A Walk Through Designing a Minibinder for a Bacterial DNA Adenine Methyltransferase

The target is a bacterial DNA N-6-adenine-methyltransferase, an enzyme that adds methyl groups to adenine bases in DNA. The binder is a minibinder of 92 residues. Nothing here was tested at the bench: the structures and the effects on binding are all model predictions.

Target sequence: MNTEIMFSSKSDEWETPQQFFDKLHKEFNFQLDVCATAENAKCDKYYTKIDDGLSQSWHHWAQRCWMNPPYGRNIDKWIKKAFDESQEGATVVCLIPARTDTKYWHTYCMKAHEIRFVKGRLKFSNSKDCAPFPSAIVVFKPTLKQLKVSSY

Starting binder sequence: MTKEEIKEAVKAISKKHRLFMPSILDVDVKKNAELKAIFKKIKSLYKQAIMVLEKAYEDGNMTKEQQKEYKKLAKEFNKEIKKFRKLAKKLQ

Predicted structure:
């Protein structure tokens, strides 16, 4: 089933990060989950909280990385790291809030290869409600070509 | 183990796992049932070892039983990596 069709339905408005990962994994074939726990890791290779993905090399271990970082006040550090690692040769696909009013959006996300604005809202584990913010998929690649913008 | 020692143990086993992972690119793991089984066991042992270390780190303390469990898992993890590499070399 095309994911765009599912997002146009009221019954399919909410998706989990795992559902987004599964769809994107078919497209990108991710090798490294840069921000995980042993319980929630999406790839066979992953950095845990204790590893601290911010302090690690990503491009040395993988060509294609998945990032669903903490959405707290340090999210800008994660987004900068994702961009920097892409400039070293990795493709980094990020699931992040679409906070277009932030410095990190204009400094890094606008330099991405692609931004896909997520239709509907994410549903996070242990939450009865969807996220209180819109989400985007931001694809960082080594080349700095014209940014593509789409829906997802 | 102190929190810092647990952190170093996580980084060490995590690096060993990452260094192992390219080995599956040298052989078609999907087409050899024995390699596939060993790889699955390596992934499980790694996950279990990390879970023990993460719990101890969160608690700020590693019990004697957690240390014993981690040592056993780490020993078996290393053993299975050797087993994988030996079999993979025979198939080259």
């Amino acid at each position: 089933m095309n994911t765009e069709i599912m997002f146009s339905s009221k019954s399919d408005e909410w998706e989990t990060p795992q559902q987004f990962f599964d769809k994107l994994h078919k497209e990108f074939n991710f090798q490294l989950d840069v921000c995980a726990t042993a319980e929630n890791a999406k790839c066979d290779k992953y950095y845990t909280k204790i590893d601290d993905g911010l302090s690690q090399s990503w491009h040395h271990w993988a060509q294609r990385c998945w990032m669903n970082p903490p959405y707290g006040r340090n999210i800008d550090k994660w987004i900068k790291k994702a961009f920097d690692e892409s400039q070293e040769g990795a493709t980094v696909v990020c699931l992040i809030p679409a906070r277009t009013d932030t410095k990190y959006w204009h400094t890094y996300c606008m330099k991405a290869h692609e931004i896909r604005f997520v239709k509907g809202r994410l549903k996070f584990s242990n939450s009865k409600d969807c996220a209180p913010f819109p989400s985007a998929i931001v694809v960082f690649k080594p080349t700095l070509k014209q940014l593509k913008v789409s829906s997802y | 183990m102190t929190k810092e020692e647990i952190k170093e143990a996580v980084k060490a086993i995590s690096k060993k796992h990452r260094l192992f992972m390219p080995s599956i690119l040298d052989v078609d793991v999907k087409k050899n049932a024995e390699l596939k089984a060993i790889f699955k066991k390596i992934k499980s042992l790694y996950k279990q070892a990390i879970m023990v270390l993460e719990k101890a780190y969160e608690d700020g303390n590693m019990t004697k039983e957690q240390q014993k469990e981690y040592k056993k898992l780490a020993k078996e993890f290393n053993k299975e990596i050797k087993k994988f590499r030996k079999l993979a070399k025979k198939l080259q």

In the predicted complex, the starting binder lays two helices against a group of target loops. On helix 1, Lys7 and Val10 rest against the target's Ile50, Ser14 hydrogen-bonds to Asp51, Arg18 lies against Tyr47 and Trp61, Leu19 also touches Trp61, and Met21 sits by Asp44 and Lys45. On helix 2, Lys43 forms a salt bridge with Asp44, Tyr46 meets the target's own Tyr46, Lys47 and Ile50 cover Ala38, Met51 reaches Glu39, Glu54 touches Thr48 and Ile50, and Tyr57 adds another contact to Ile50. The site is therefore mixed, with acidic, aromatic and small greasy patches close together. Each step below made one or more swaps in the parent, meaning the best design so far, and a variant became the new parent only if it was predicted to bind better.

The first step was K7W, on helix 1. According to the structural model, this swap greatly decreased binding to the target, and the parent stayed. Lys7 had been lying along the target's Ile50. With tryptophan there, the model no longer settled on a trustworthy placement, so no new contacts can be read. A likely reason is that the bulky, uncharged ring fits poorly where a slim, charged chain had been.

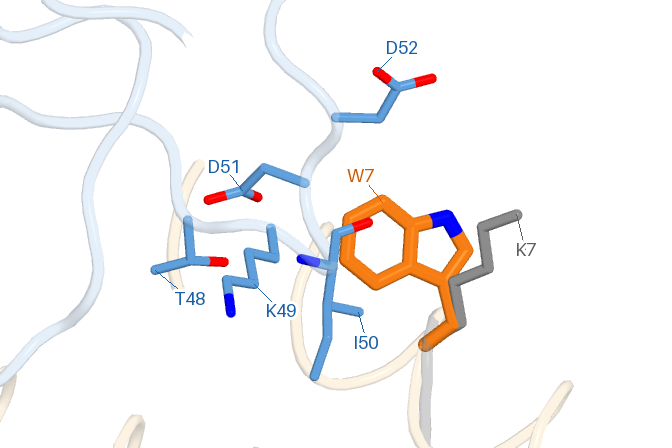
K7W on helix 1, with the old side chain in gray, the new one in orange and target residues, including Ile50 and Asp51, in blue. Here and below, any dashes link polar atoms that lie close in one sampled model; the text goes by what most predictions agree on, which may be fewer bonds.

Consider next E54I, on helix 2. Relative to the parent, the predicted affinity of this binder for the target was much lower, so the swap was dropped. Glu54 had touched Thr48 and Ile50 of the target. An isoleucine might seem a natural partner for Ile50, yet the model gave no reliable pose. The swap removed a charged, polar group, which may matter more here than added greasiness.

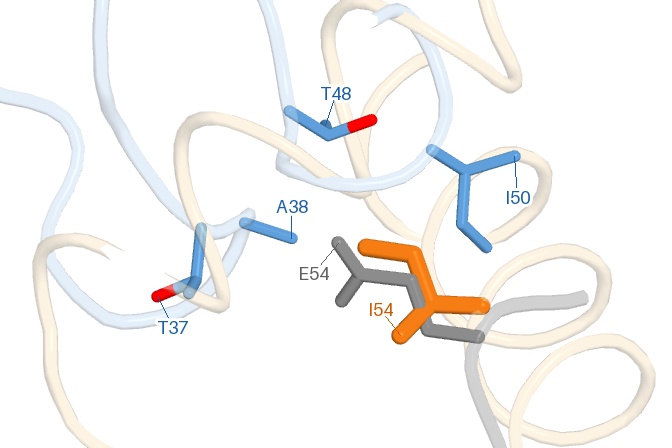
E54I on helix 2, near target residues Thr37, Ala38, Thr48 and Ile50.

The third step was R18Q, on helix 1. The predicted grip of this variant on the target loosened badly, and the parent was kept. Arg18 had spread over two aromatic residues of the target, Tyr47 and Trp61. Glutamine is polar but shorter and uncharged, so it probably offers those rings too little to hold. The model could not place the variant with confidence.

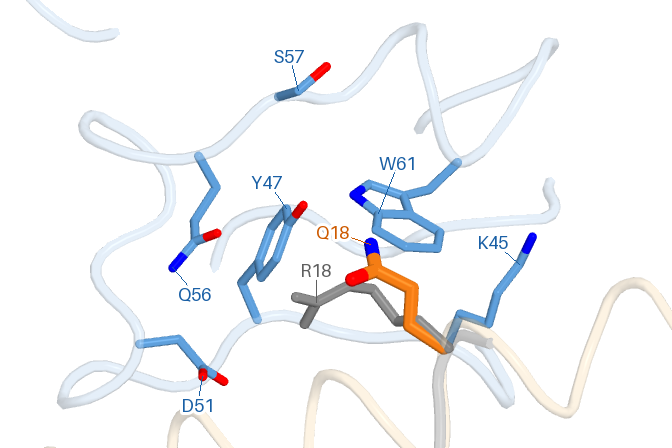
R18Q on helix 1, near target residues Tyr47, Asp51 and Trp61.

Then came K47W, on helix 2. With the parent as the baseline, this swap was predicted to lower affinity for the target by a wide margin, and it went no further. Lys47 had covered the target's Ala38. Tryptophan is much bulkier and has no charge, and either change could be at fault; without a dependable pose, the two can't be told apart.

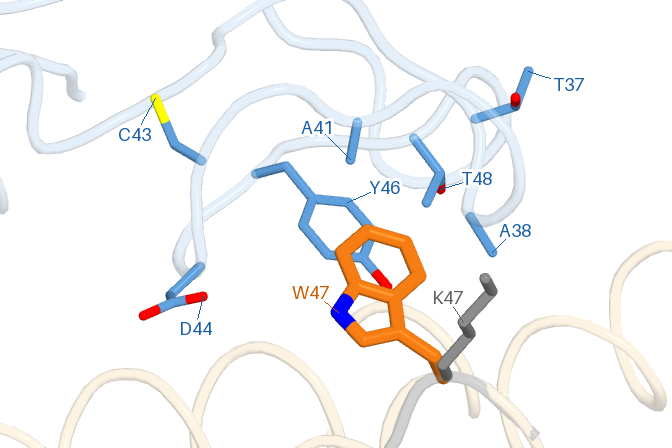
K47W on helix 2, near target residues Ala38, Asp44 and Tyr46.

The next swap, V10L on helix 1, was the gentlest so far, exchanging one greasy side chain for a slightly larger one. According to the structural model, it nevertheless decreased binding to the target sharply, and the parent stayed. Val10 had rested on the target's Ile50. Leucine keeps the greasy character, so the small increase in size is the likelier problem, though the lost pose leaves this unproven.

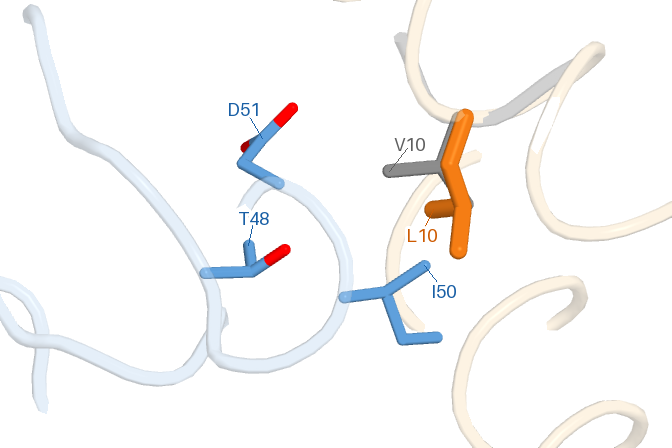
V10L on helix 1, near target residues Thr48, Ile50 and Asp51.

Consider now three swaps made together: R18W on helix 1, with I50H and Y57M on helix 2. Relative to the parent, the predicted affinity of this binder was far lower, and all three were discarded. In the parent, Arg18 lay on Tyr47 and Trp61, the binder's Ile50 on Ala38, and Tyr57 on the target's Ile50. Three contact points changed at once and no firm pose came back, so the blame can't be assigned to any one of them.

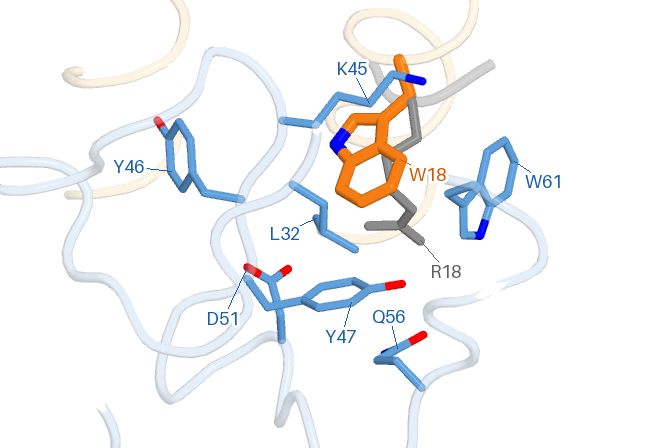
R18W, from the variant that also carried I50H and Y57M, near target residues Tyr46, Tyr47 and Trp61.

The following step returned to the same helix 1 position with R18Y alone. The predicted grip of this variant on the target neither tightened nor loosened to any real degree, so the parent was kept. Tyr18 still lay against Tyr47 and Trp61, and it added contact with Lys45 and a hydrogen bond to the backbone of the target's Tyr46. The binder's His17 also gained a hydrogen bond to the backbone of Asp44. An aromatic ring with a polar hydroxyl seems able to stand in for arginine here, but the extra contacts brought no predicted gain, and the model does not show why.

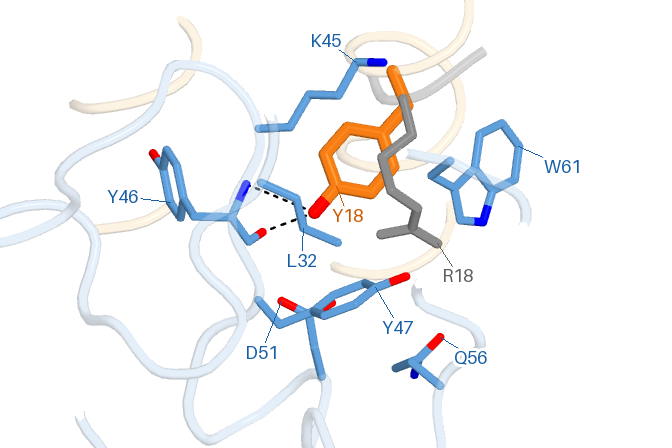
R18Y on helix 1, near target residues Lys45, Tyr46, Tyr47 and Trp61.

Next was L19P, one residue along helix 1. With the parent as the baseline, this swap was predicted to lower affinity for the target severely, and it was not carried forward. Leu19 had touched the target's Trp61. Proline tends to disrupt a helix, so the damage may have gone beyond that single contact; the model found no convincing pose.

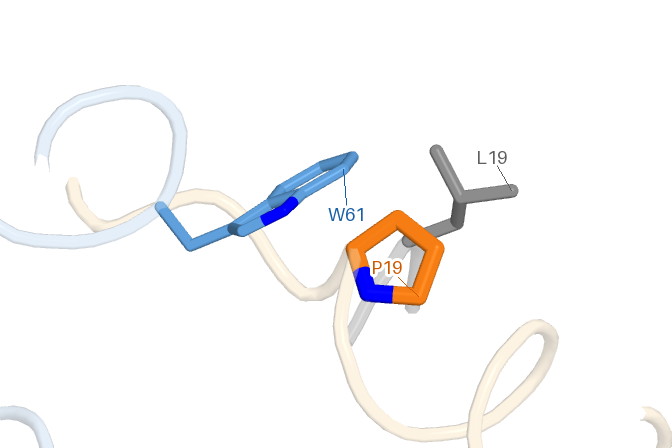
L19P on helix 1, near target residue Trp61.

Three helix 2 swaps followed together: K43Q, M51Q and Y57Q. According to the structural model, the set greatly decreased binding to the target, and the parent remained. Lys43 had made the salt bridge with Asp44, Met51 had reached Glu39, and Tyr57 had covered Ile50. Glutamine has no charge, so it could not keep that salt bridge, but the share of the loss due to each swap is unknown.

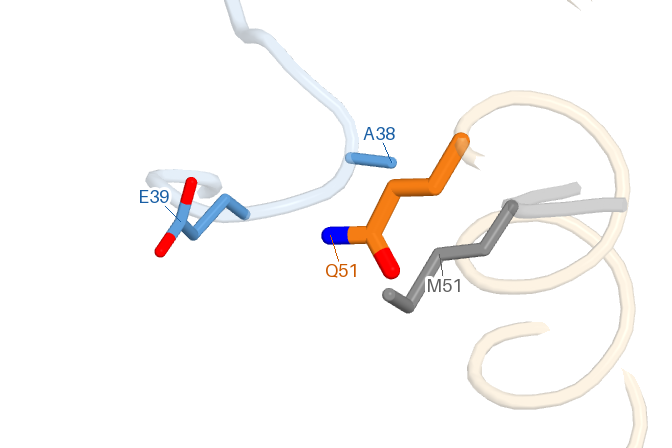
M51Q, from the variant that also carried K43Q and Y57Q, near target residues Ala38 and Glu39.

Consider another combination: R18Y and L19A on helix 1, with I50T on helix 2. Relative to the parent, the predicted affinity of this binder was plainly lower, though the model did place it, and the swaps were set aside. Tyr18 made the same contacts it had made alone, and His17 again bonded to the backbone of Asp44. Ala19 only grazed Trp61. Thr50 gave up the contact with Ala38 for a hydrogen bond to the target's Tyr46. Since R18Y alone had been neutral, suspicion falls on the other two swaps or on how the three combine.

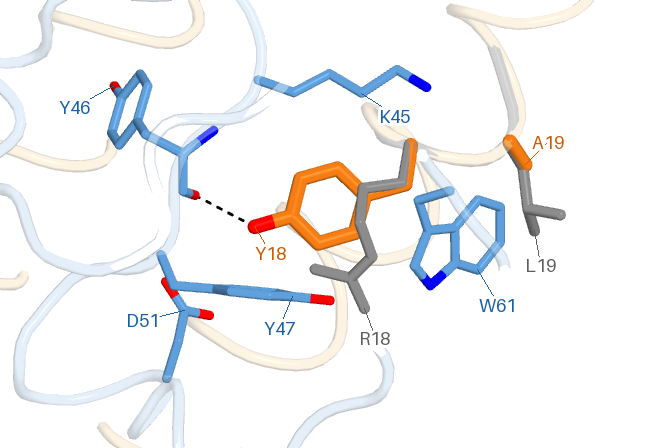
R18Y and L19A, from the variant that also carried I50T, near target residues Lys45, Tyr47 and Trp61.

Position 18 was then stripped of its side chain with R18G. The predicted grip of this variant on the target loosened drastically, and the parent stayed. Glycine has nothing to lay over Tyr47 and Trp61, and it also tends to make a helix more flexible. Either could explain the loss of a confident pose.

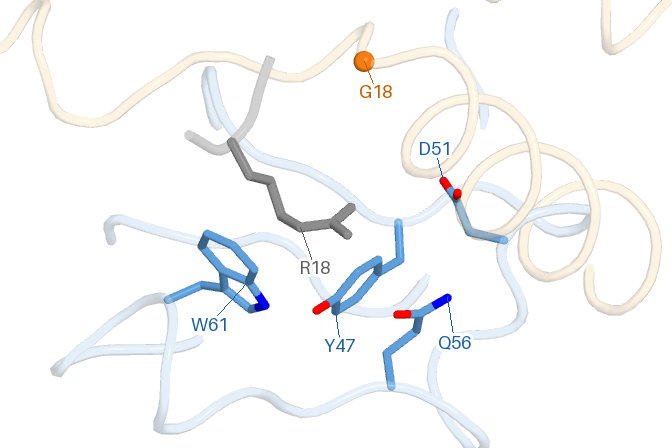
R18G on helix 1, near target residues Tyr47, Asp51 and Trp61.

The next step joined M21Y on helix 1, Y57F on helix 2 and A74V on helix 3. With the parent as the baseline, the trio was predicted to raise affinity for the target clearly, and it became the new parent. Tyr21 kept the contacts with Asp44 and Lys45 and added a hydrogen bond to Asp44. Phe57 stayed on Ile50 and also reached the target's Phe7. Residue 74 had no steady target contact before or after. Met51 lost its contact with Glu39, and Glu54 its contact with Thr48. The new polar and aromatic contacts may outweigh those losses, but the swaps were not separated.

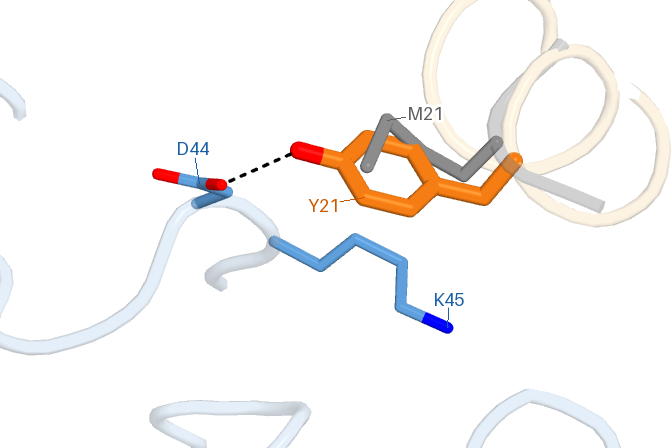
M21Y, from the variant that also carried Y57F and A74V, near target residues Asp44 and Lys45.

Working from that parent, the next swap was Y21E. According to the structural model, it decreased binding to the target heavily, and Tyr21 was retained. Glu21 lost the hydrogen bond to Asp44 and kept only a faint contact with Lys45, while Ser14 lost its hydrogen bond to Asp51. The likely cause is charge: a glutamate placed near the acidic Asp44 should be repelled.

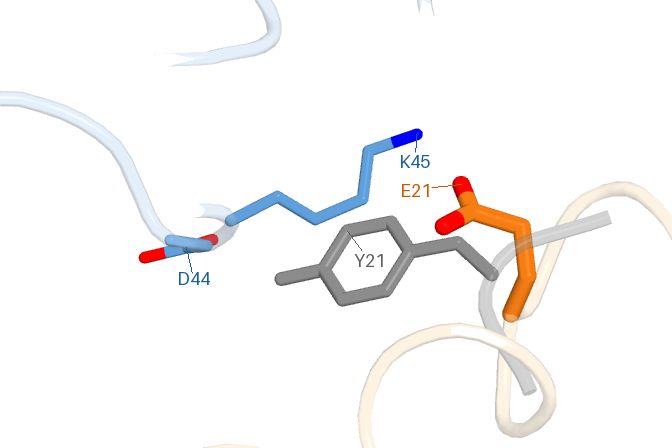
Y21E on helix 1, near target residues Asp44 and Lys45.

Consider L19A, now made by itself. Relative to the parent, the predicted affinity of this binder for the target was clearly raised, and the swap was carried forward. Ala19 still touched Trp61, as Leu19 had. A smaller side chain appears to be enough beside that ring, though the contacts alone don't show why it should be better.

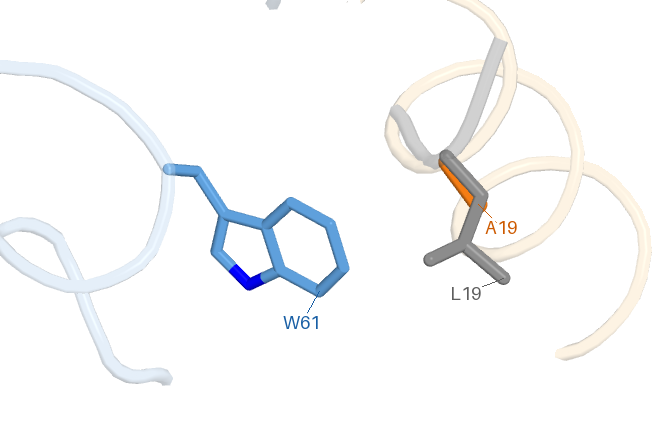
L19A on helix 1, near target residue Trp61.

The next step was I6V, near the start of helix 1. The predicted grip of this variant on the target tightened clearly, and it became the parent. Residue 6 had no steady target contact in either form, and Phe57 even lost its touch on Phe7. The contacts therefore don't explain the gain; a subtle effect on the binder's own packing is possible.

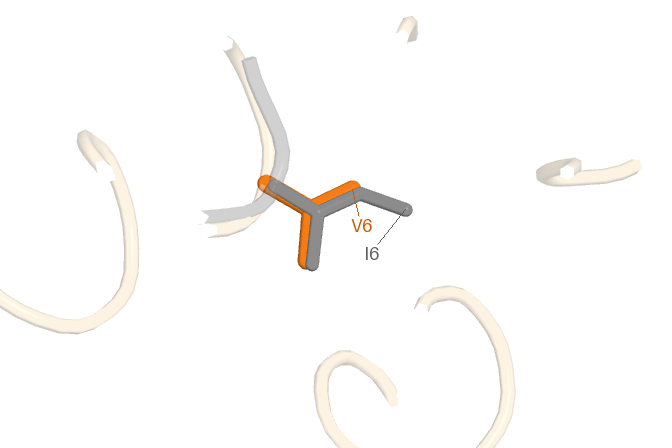
I6V on helix 1, with no target residue close enough to be drawn.

That variant was the overall best. It carries I6V, L19A, M21Y, Y57F and A74V, and it is predicted to bind far better than the starting design, with a confidently modelled interface.

Final binder sequence: MTKEEVKEAVKAISKKHRAFYPSILDVDVKKNAELKAIFKKIKSLYKQAIMVLEKAFEDGNMTKEQQKEYKKLVKEFNKEIKKFRKLAKKLQ

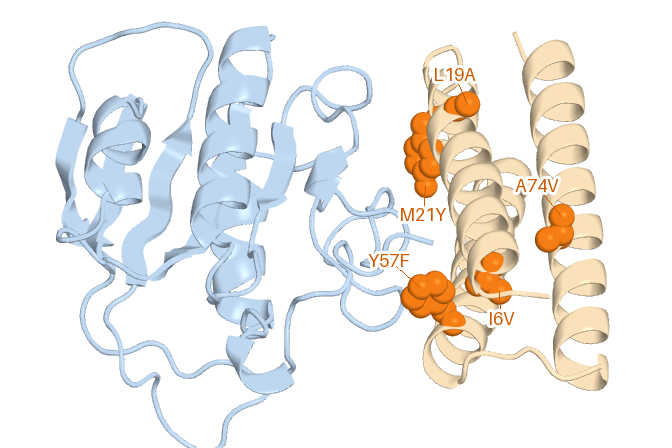
The whole final complex, with the target in pale blue, the binder in pale orange and the changed side chains as orange spheres.

What does this target want from a binder? On helix 1, the predictions favor keeping Lys7 and Val10 against the target's Ile50, since the one replacement tried at each was costly. Position 18 needs a side chain that can cover Tyr47 and Trp61: arginine and tyrosine both serve, while glutamine and glycine do not. Position 19 favors a small residue beside Trp61, at least in the improved parent, and proline should be avoided. Position 21, beside Asp44, suits tyrosine and not a negative charge.

On helix 2, the predictions favor leaving Lys47 over Ala38 and keeping Glu54 polar and charged. Lys43, with its salt bridge to Asp44, and Ile50, on Ala38, look worth keeping, but they were changed only alongside other residues. Phenylalanine at position 57 is compatible with the best design, though its own contribution was never isolated. Finally, I6V is a reminder that a residue away from the interface can still shift the prediction.